# An antibody Fv against a lambda repressor-like domain

The target is a lambda repressor-like DNA-binding domain from Desulfitobacterium hafniense.

Target sequence: MSMERKIKTAAEYAEKSQAQLARDIDMTPSNFNQKLKRGTFTEEEFADMAKAMGAEFICKFRFPDGTEI

Starting heavy (HC) and light (LC) chains, each numbered sequentially: VH: QVQLKQSGPGLVAPSQSLSITCTVSGFPLSDLVVSWVRQPPGKGLEWLGVIELDGSTRYNSALKSRLTISKDNSKSQVFLKMNSLQSEDTARYYCASIDDALNAFAYWGQGTSVTVSA VL: DVLMTQSPLSLPVSLGDQASISCRSSQSLLAYNGSNYLEWYLQKPGQSPKLLIYKASNRYSGVPNRFSGSGSGTDFTLKISRVEAEDLGVYYCFQSTKLPLTFGGGTKLEIK

Predicted structure:
């Protein structure tokens, strides 16, 4: 599942439109839409989105020995 | 200045379909988030749904099975279609758009009066 | 759904009076970023709604400073310091924090 689709699905689950989510992270709807299409959100912006939706954003590197960072 | 102009009044028989066009001028529709809102005579306002910049739609769940919102950015037009109309769907229907900087409904169409009668 | 409750439903005034309209939401409208996404609209007879206040307290462009919004969380107030004839109509509060977007039931400001 693409990150764009994940963000849209999460917003839907949180009962927010894309425009509402954009506003919650202090971004215009047009800027949000550009980043959504281009895949240019930063880790900080993902973390802010998650908090705005009442969620947690988690990203990890998993190595062959099972270590996660 | 952003302006929203709607198609004219409608008389609709029960069980038939409603179609309303909202035409945008003064700003690219591709950069506007547009919602539809209705108001039965003498009553309050009810949000119907939204079309996002990317064409994604979200609908009021009470009406979801009967509503379609779509747009044509090249013609600067947003469309509302509602099926299976009944007398309780009699209302004035508005399109409204948010101002990108305010993220609030600063721009409203003049409304389209729809009467559903036998 | 977020329920929006306005009071009073009807507010008779004399011109020059102060008017106060209350709006209560069933859920907090305070967003993660610290803003309250509550708006006030005025609908004059025969007209479309017009934006007055956004983010609970910010006046939209061209709105006279006799209009002021206040409140946070679940309780919000719109005040008009001196009512003029052009202020008559129905006032709606509106939340845009969660879908479906919802309006209050309206408050009709009218002459005694």
């Amino acid at each position: 599942m693409s990150m764009e689709r994940k963000i849209k699905t999460a917003a839907e689950y949180a009962e927010k439109s894309q425009a509402q989510l954009a506003r919650d992270i202090d971004m215009t709807p047009s800027n949000f839409n550009q980043k959504l299409k281009r895949g240019t959100f930063t880790e900080e912006e993902f973390a802010d989105m998650a908090k705005a939706m009442g969620a947690e954003f988690i990203c990890k590197f998993r190595f062959p020995d099972g270590t996660e960072i | 200045q952003v302006q929203l102009k709607q198609s004219g009044p409608g008389l609709v028989a029960p069980s038939q379909s409603l179609s309303i066009t909202c035409t945008v001028s003064g700003f690219p529709l591709s950069d506007l988030v547009v919602s539809w809102v209705r108001q039965p005579p003498g009553k309050g306002l009810e949000w119907l749904g939204v079309i996002e910049l990317d064409g994604s739609t979200r609908y009021n769940s009470a009406l979801k099975s009967r509503l379609t919102i779509s747009k044509d950015n090249s013609k600067s037009q947003v469309f509302l279609k509602m099926n299976s109309l009944q007398s309780e769907d009699t209302a004035r229907y508005y399109c409204a758009s948010i101002d990108d900087a305010l993220n609030a409904f600063a721009y409203w169409g003049q409304g389209t009066s729809v009467t559903v009668s036998a | 759904d977020v329920l929006m409750t306005q009071s009073p439903l009807s507010l008779p005034v004399s011109l020059g009076d102060q008017a106060s309209i209350s709006c209560r939401s069933s859920q907090s409208l305070l967003a993660y970023n610290g803003s309250n996404y509550l708006e006030w609209y005025l609908q004059k007879p025969g007209q479309s709604p017009k934006l007055l206040i956004y983010k609970a307290s910010n006046r939209y462009s061209g709105v006279p400073n006799r209009f002021s919004g206040s409140g946070s969380g679940t309780d919000f107030t719109l005040k008009i310091s001196r009512v003029e004839a052009e202020d008559l109509g129905v006032y709606y509060c509106f939340q845009s924090t969660k879908l479906p977007l919802t309006f209050g039931g309206g408050t009709k400001l009218e002459i005694k």

All structures and outcomes here are computed rather than measured, and real binding may differ.

## The heavy chain around target Ala19

Carrying HC Glu52Ile, the Fv is predicted to bind far more weakly than the starting design, which remains the incumbent until a change improves on it. In CDR-H2, the glutamate lies against target Ser17 and Gln18 and hydrogen-bonds to the backbone of Gln18 and Ala19. An isoleucine side chain cannot form such bonds, which may explain the loss, although the variant's placement is too uncertain to describe its contacts.

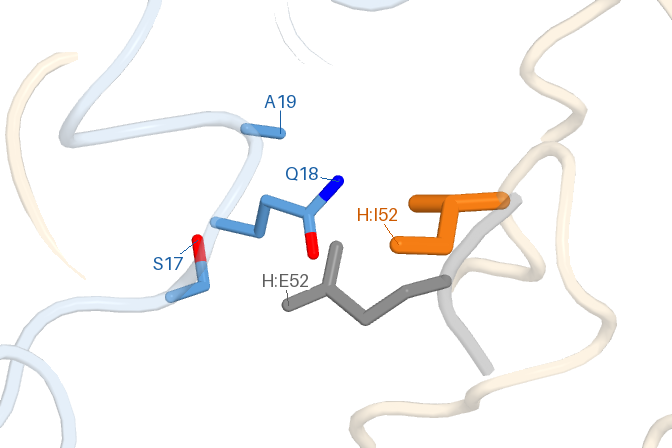
HC Glu52Ile beside target Ser17, Gln18 and Ala19, with the old side chain gray, the new one orange and target residues blue. Each close-up shows one of several predicted models, with close polar atoms joined by dashes; the discussion ignores those that don't recur across predictions.

Predicted affinity after HC Val33His stands below that of the incumbent. This CDR-H1 valine rests on target Ala19, and histidine keeps that contact while also reaching Pro29. The added contact does not explain the decline; perhaps a larger, polar ring suits this nonpolar spot less well.

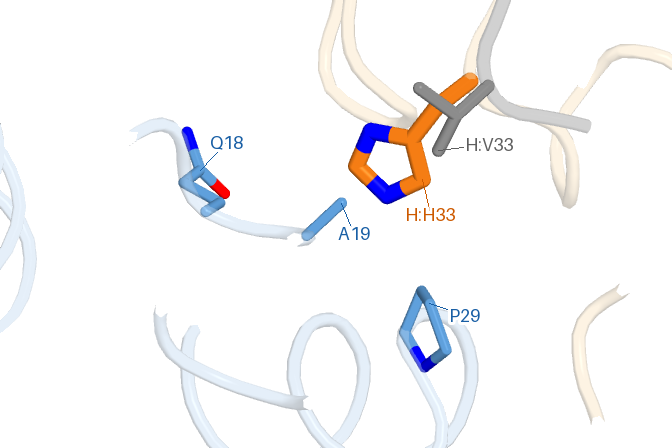
HC Val33His with target Gln18, Ala19 and Pro29.

## CDR-L3 beside target Lys16

The modelled interaction of the LC Thr97Asp variant keeps about the strength of the incumbent. Both residues hydrogen-bond to target Lys16 through their own backbone. Aspartate adds a salt bridge to that lysine but sits near the like charge of target Asp24. Elsewhere, new hydrogen bonds form to target Arg23 and Asp24, while LC Lys98 loses its salt bridge to target Glu15. Gains and losses appear to cancel, and threonine stays.

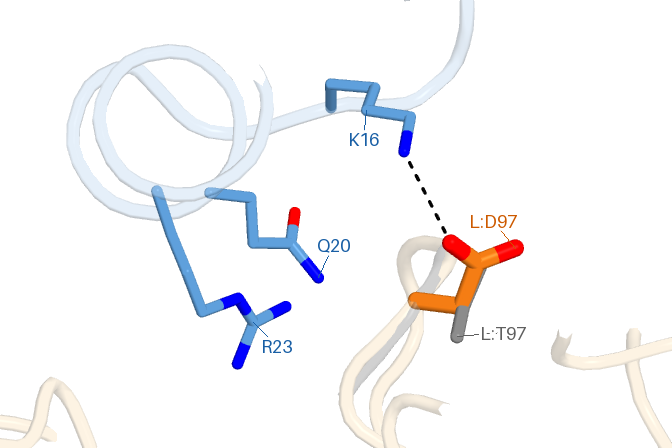
LC Thr97Asp with target Lys16, Gln20 and Arg23.

With LC Thr97Val, the Fv is expected to bind much as the incumbent does. Replacing the hydroxyl with a methyl leaves the main-chain bond to target Lys16 intact, suggesting that the hydroxyl contributes little. The change is not adopted.

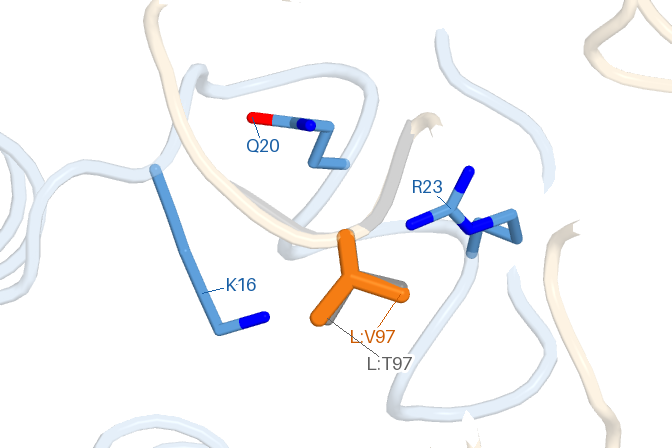
LC Thr97Val with target Lys16, Gln20 and Arg23.

## The CDR-L1 and CDR-H2 flanks

Computed affinity after LC Ala31Asn stands above that of the incumbent, and the change is carried forward. Alanine only grazes target Asp24, whereas asparagine settles against it and hydrogen-bonds to its backbone. The rest of CDR-L1 adjusts: LC Asn33 shifts a hydrogen bond from the backbone of target Arg23 to that of Asp24, LC Tyr37 gains contact with Asp24, and LC Tyr32 loses its bond to target Asp48. The amide probably helps by offering a donor long enough to reach the target's main chain.

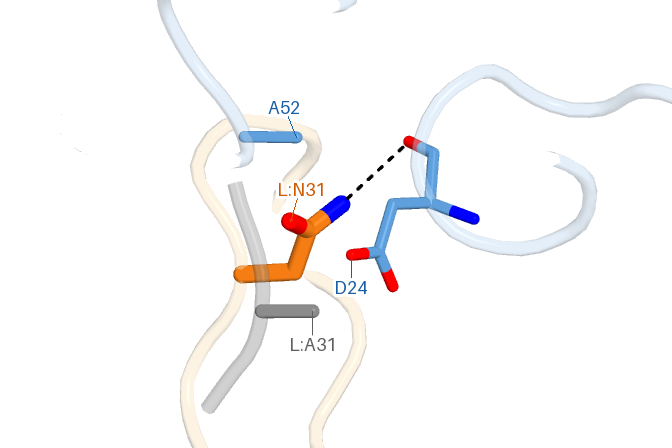
LC Ala31Asn with target Asp24 and Ala52.

The interaction made by the HC Leu53Phe variant is predicted to lose strength against the new incumbent. Both side chains cover target Pro29, Ser30 and Asn33. With phenylalanine, CDR-H3 gains contact with target Pro29, but HC Asp54 loses a salt bridge to target Lys37 and HC Ser56 a hydrogen bond to target Gln18. The bulkier ring may displace these polar neighbours in CDR-H2.

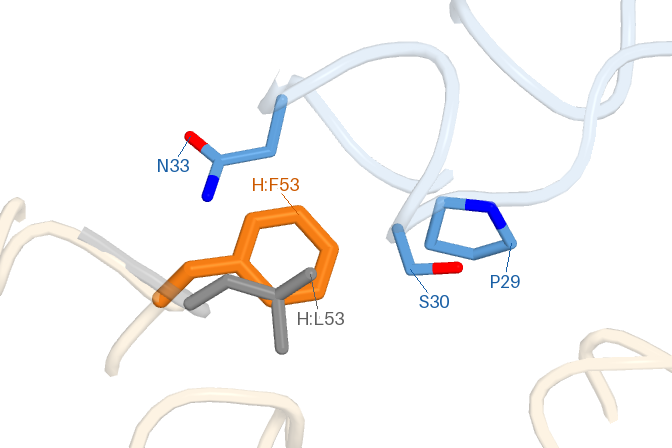
HC Leu53Phe with target Pro29, Ser30 and Asn33.

Carrying LC Tyr32Leu, the Fv is expected to be a weaker binder than the incumbent. The CDR-L1 tyrosine spans target Asp48, Lys51 and Ala52, of which leucine reaches only Lys51. A broad ring seems to cover this helical surface better than a shorter, branched side chain.

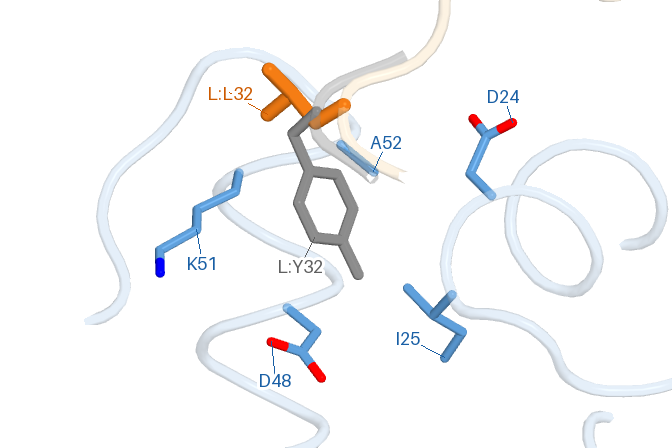
LC Tyr32Leu with target Asp24, Ile25, Asp48, Lys51 and Ala52.

## Around target Arg23 and Ser30

Predicted affinity after LC Ser96Leu falls far below that of the incumbent. This CDR-L3 serine hydrogen-bonds to target Gln20 and Arg23 through its backbone, and to Arg23 through its hydroxyl as well. Leucine retains the Gln20 bond but merely leans against the arginine, apparently a poor exchange for polar bonds to a charged group.

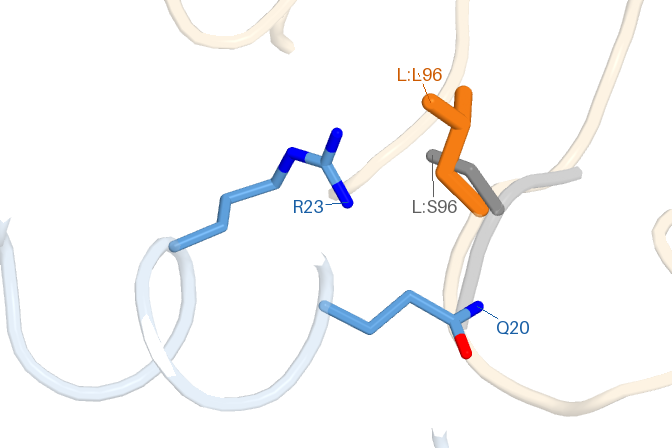
LC Ser96Leu with target Gln20 and Arg23.

The modelled interaction of the HC Asp31His variant gains strength over the incumbent, so this change joins LC Ala31Asn. Either residue at this CDR-H1 position only brushes target Ser30, though HC Asp100 now fits against that serine. The direct contacts leave the gain unexplained. Removing a negative charge or subtly repositioning CDR-H3 may contribute.

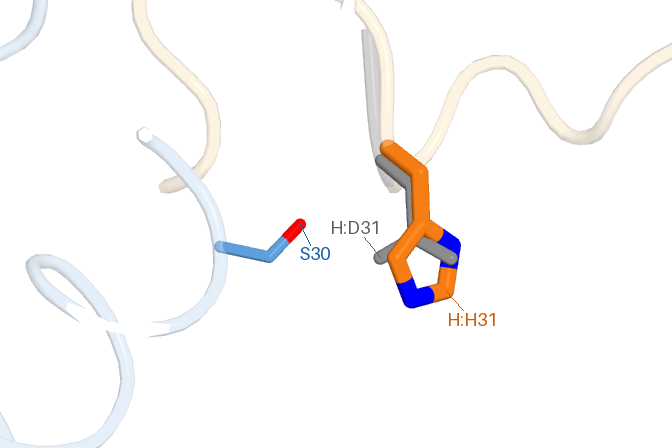
HC Asp31His with target Ser30.

## CDR-L3 around target Gln20

With LC Thr97Pro, the Fv is predicted to bind more weakly than the updated incumbent. The backbone bond to target Lys16 survives, and new bonds appear elsewhere to target Gln20 and Arg23. However, the heavy chain loses contacts with target Ser17 and Ser30 and a bond to the Ala19 backbone. Since aspartate and valine are tolerated here, proline's constraint on loop shape is a plausible cause.

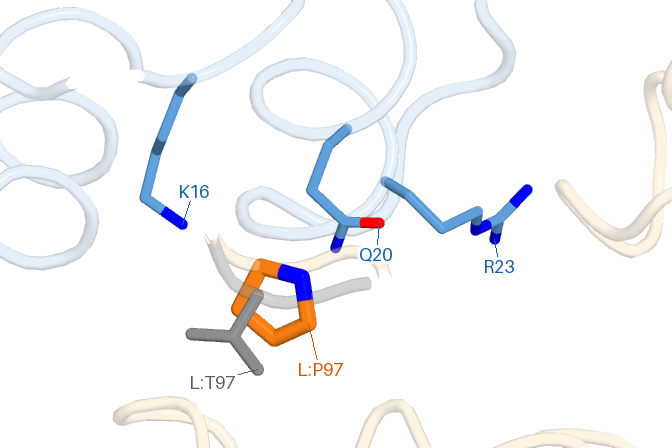
LC Thr97Pro with target Lys16, Gln20 and Arg23.

Computed affinity after LC Leu101Phe stands far below that of the incumbent. Leucine scarcely reaches target Gln20, while phenylalanine presses against it. Although other contacts form, HC Asp100 no longer rests on target Thr28 and Ser30, and LC Asn31 loses its bond to the target Asp24 backbone. The ring may act as a wedge, shifting the fit at distant loops.

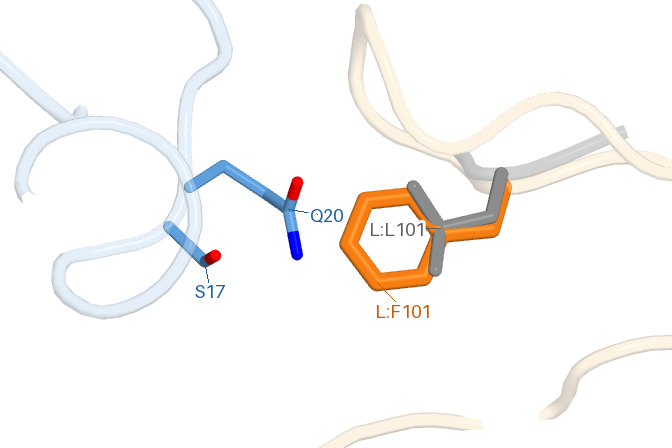
LC Leu101Phe with target Ser17 and Gln20.

The interaction made by the LC Ser96Arg variant is expected to lose a great deal of strength against the incumbent. The backbone bonds to target Gln20 and Arg23 persist, but the hydroxyl bond gives way to a positive charge beside Arg23. Repulsion probably adds to what this step shares with the leucine change: more bulk and no hydroxyl.

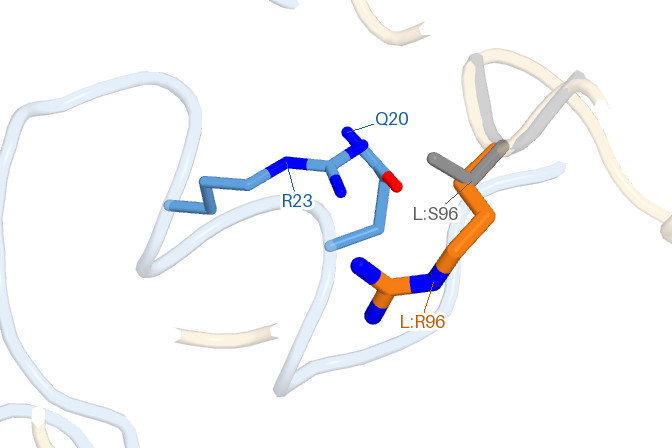
LC Ser96Arg with target Gln20 and Arg23.

Carrying LC Leu99Gly, the Fv is predicted to be a far weaker binder than the incumbent. Leucine nestles among target Glu15, Lys16, Ser17 and Gln20, whereas glycine keeps only the bond between its main chain and that of Glu15. Lost packing, perhaps with a looser loop, is the likely cost.

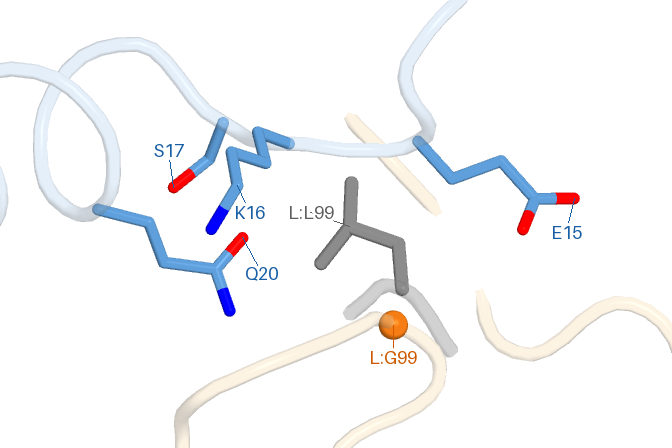
LC Leu99Gly with target Glu15, Lys16, Ser17 and Gln20.

## The target backbone at Lys16 and Asp24

Modelled affinity after HC Arg58Ser lies below that of the incumbent. Arginine extends from CDR-H2 to lie along target Glu12 and hydrogen-bond to the Lys16 backbone. Serine makes no lasting contact with the target, presumably because it is too short.

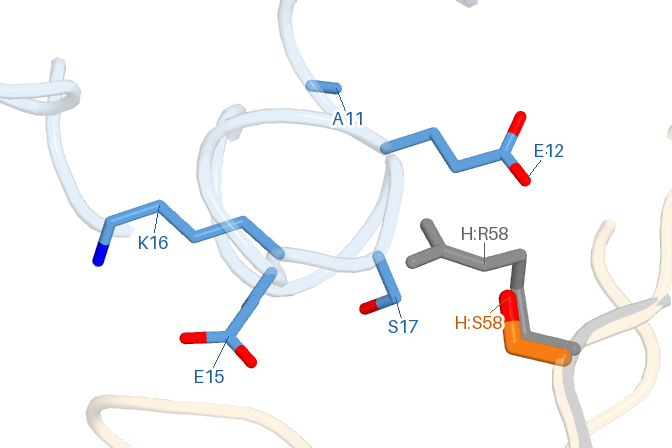
HC Arg58Ser with target Ala11, Glu12, Glu15, Lys16 and Ser17.

The predicted interaction of the LC Asn31Ile variant weakens greatly against the incumbent. Isoleucine still touches target Asp24 but loses the bond to its backbone, and a new bond there from LC Tyr32 does not appear to compensate. Together with the original alanine, this step suggests that the amide matters more than filling the space.

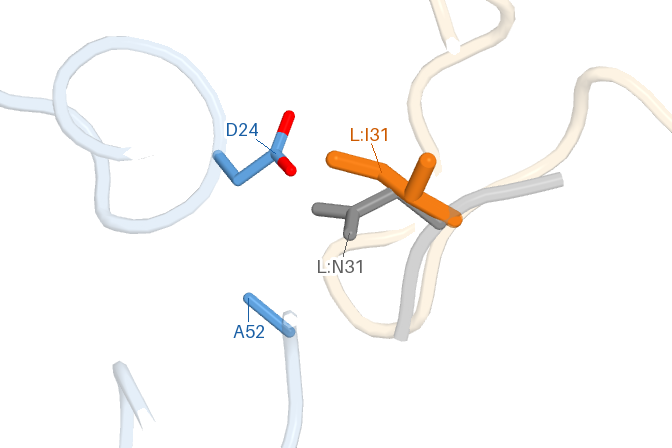
LC Asn31Ile with target Asp24 and Ala52.

## The interface as a whole

The best design carries LC Ala31Asn and HC Asp31His and is predicted to bind far more strongly than the starting Fv, with a confidently modelled interface.

Its sequence: VH: QVQLKQSGPGLVAPSQSLSITCTVSGFPLSHLVVSWVRQPPGKGLEWLGVIELDGSTRYNSALKSRLTISKDNSKSQVFLKMNSLQSEDTARYYCASIDDALNAFAYWGQGTSVTVSA VL: DVLMTQSPLSLPVSLGDQASISCRSSQSLLNYNGSNYLEWYLQKPGQSPKLLIYKASNRYSGVPNRFSGSGSGTDFTLKISRVEAEDLGVYYCFQSTKLPLTFGGGTKLEIK

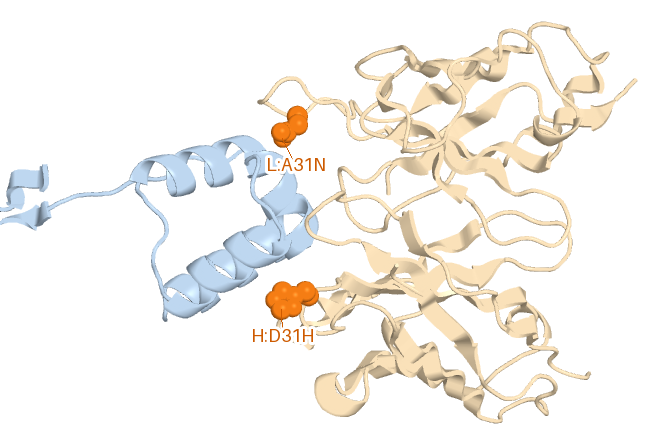
The final complex, with the target pale blue, the binder pale orange and the side chains changed by LC Ala31Asn and HC Asp31His as orange spheres.

The predictions favor polar side chains that reach the target's backbone: HC Glu52 at Gln18 and Ala19, HC Arg58 at Lys16, and LC Asn31 at Asp24. They also favor a small hydroxyl-bearing residue at LC 96, facing target Arg23. Packing is best served, among the residues tried, by leucine at LC 99 and HC 53, valine at HC 33 and tyrosine at LC 32. Histidine is preferred to aspartate at HC 31, for uncertain reasons, while LC 97 accepts threonine, valine or aspartate.

The same predictions argue against larger rings at HC 33, HC 53 and LC 101, bulk or positive charge at LC 96, proline at LC 97, and shortening LC Leu99 or HC Arg58. On this target, an added contact is not expected to help if it disturbs the hydrogen bonds and close fit already in place.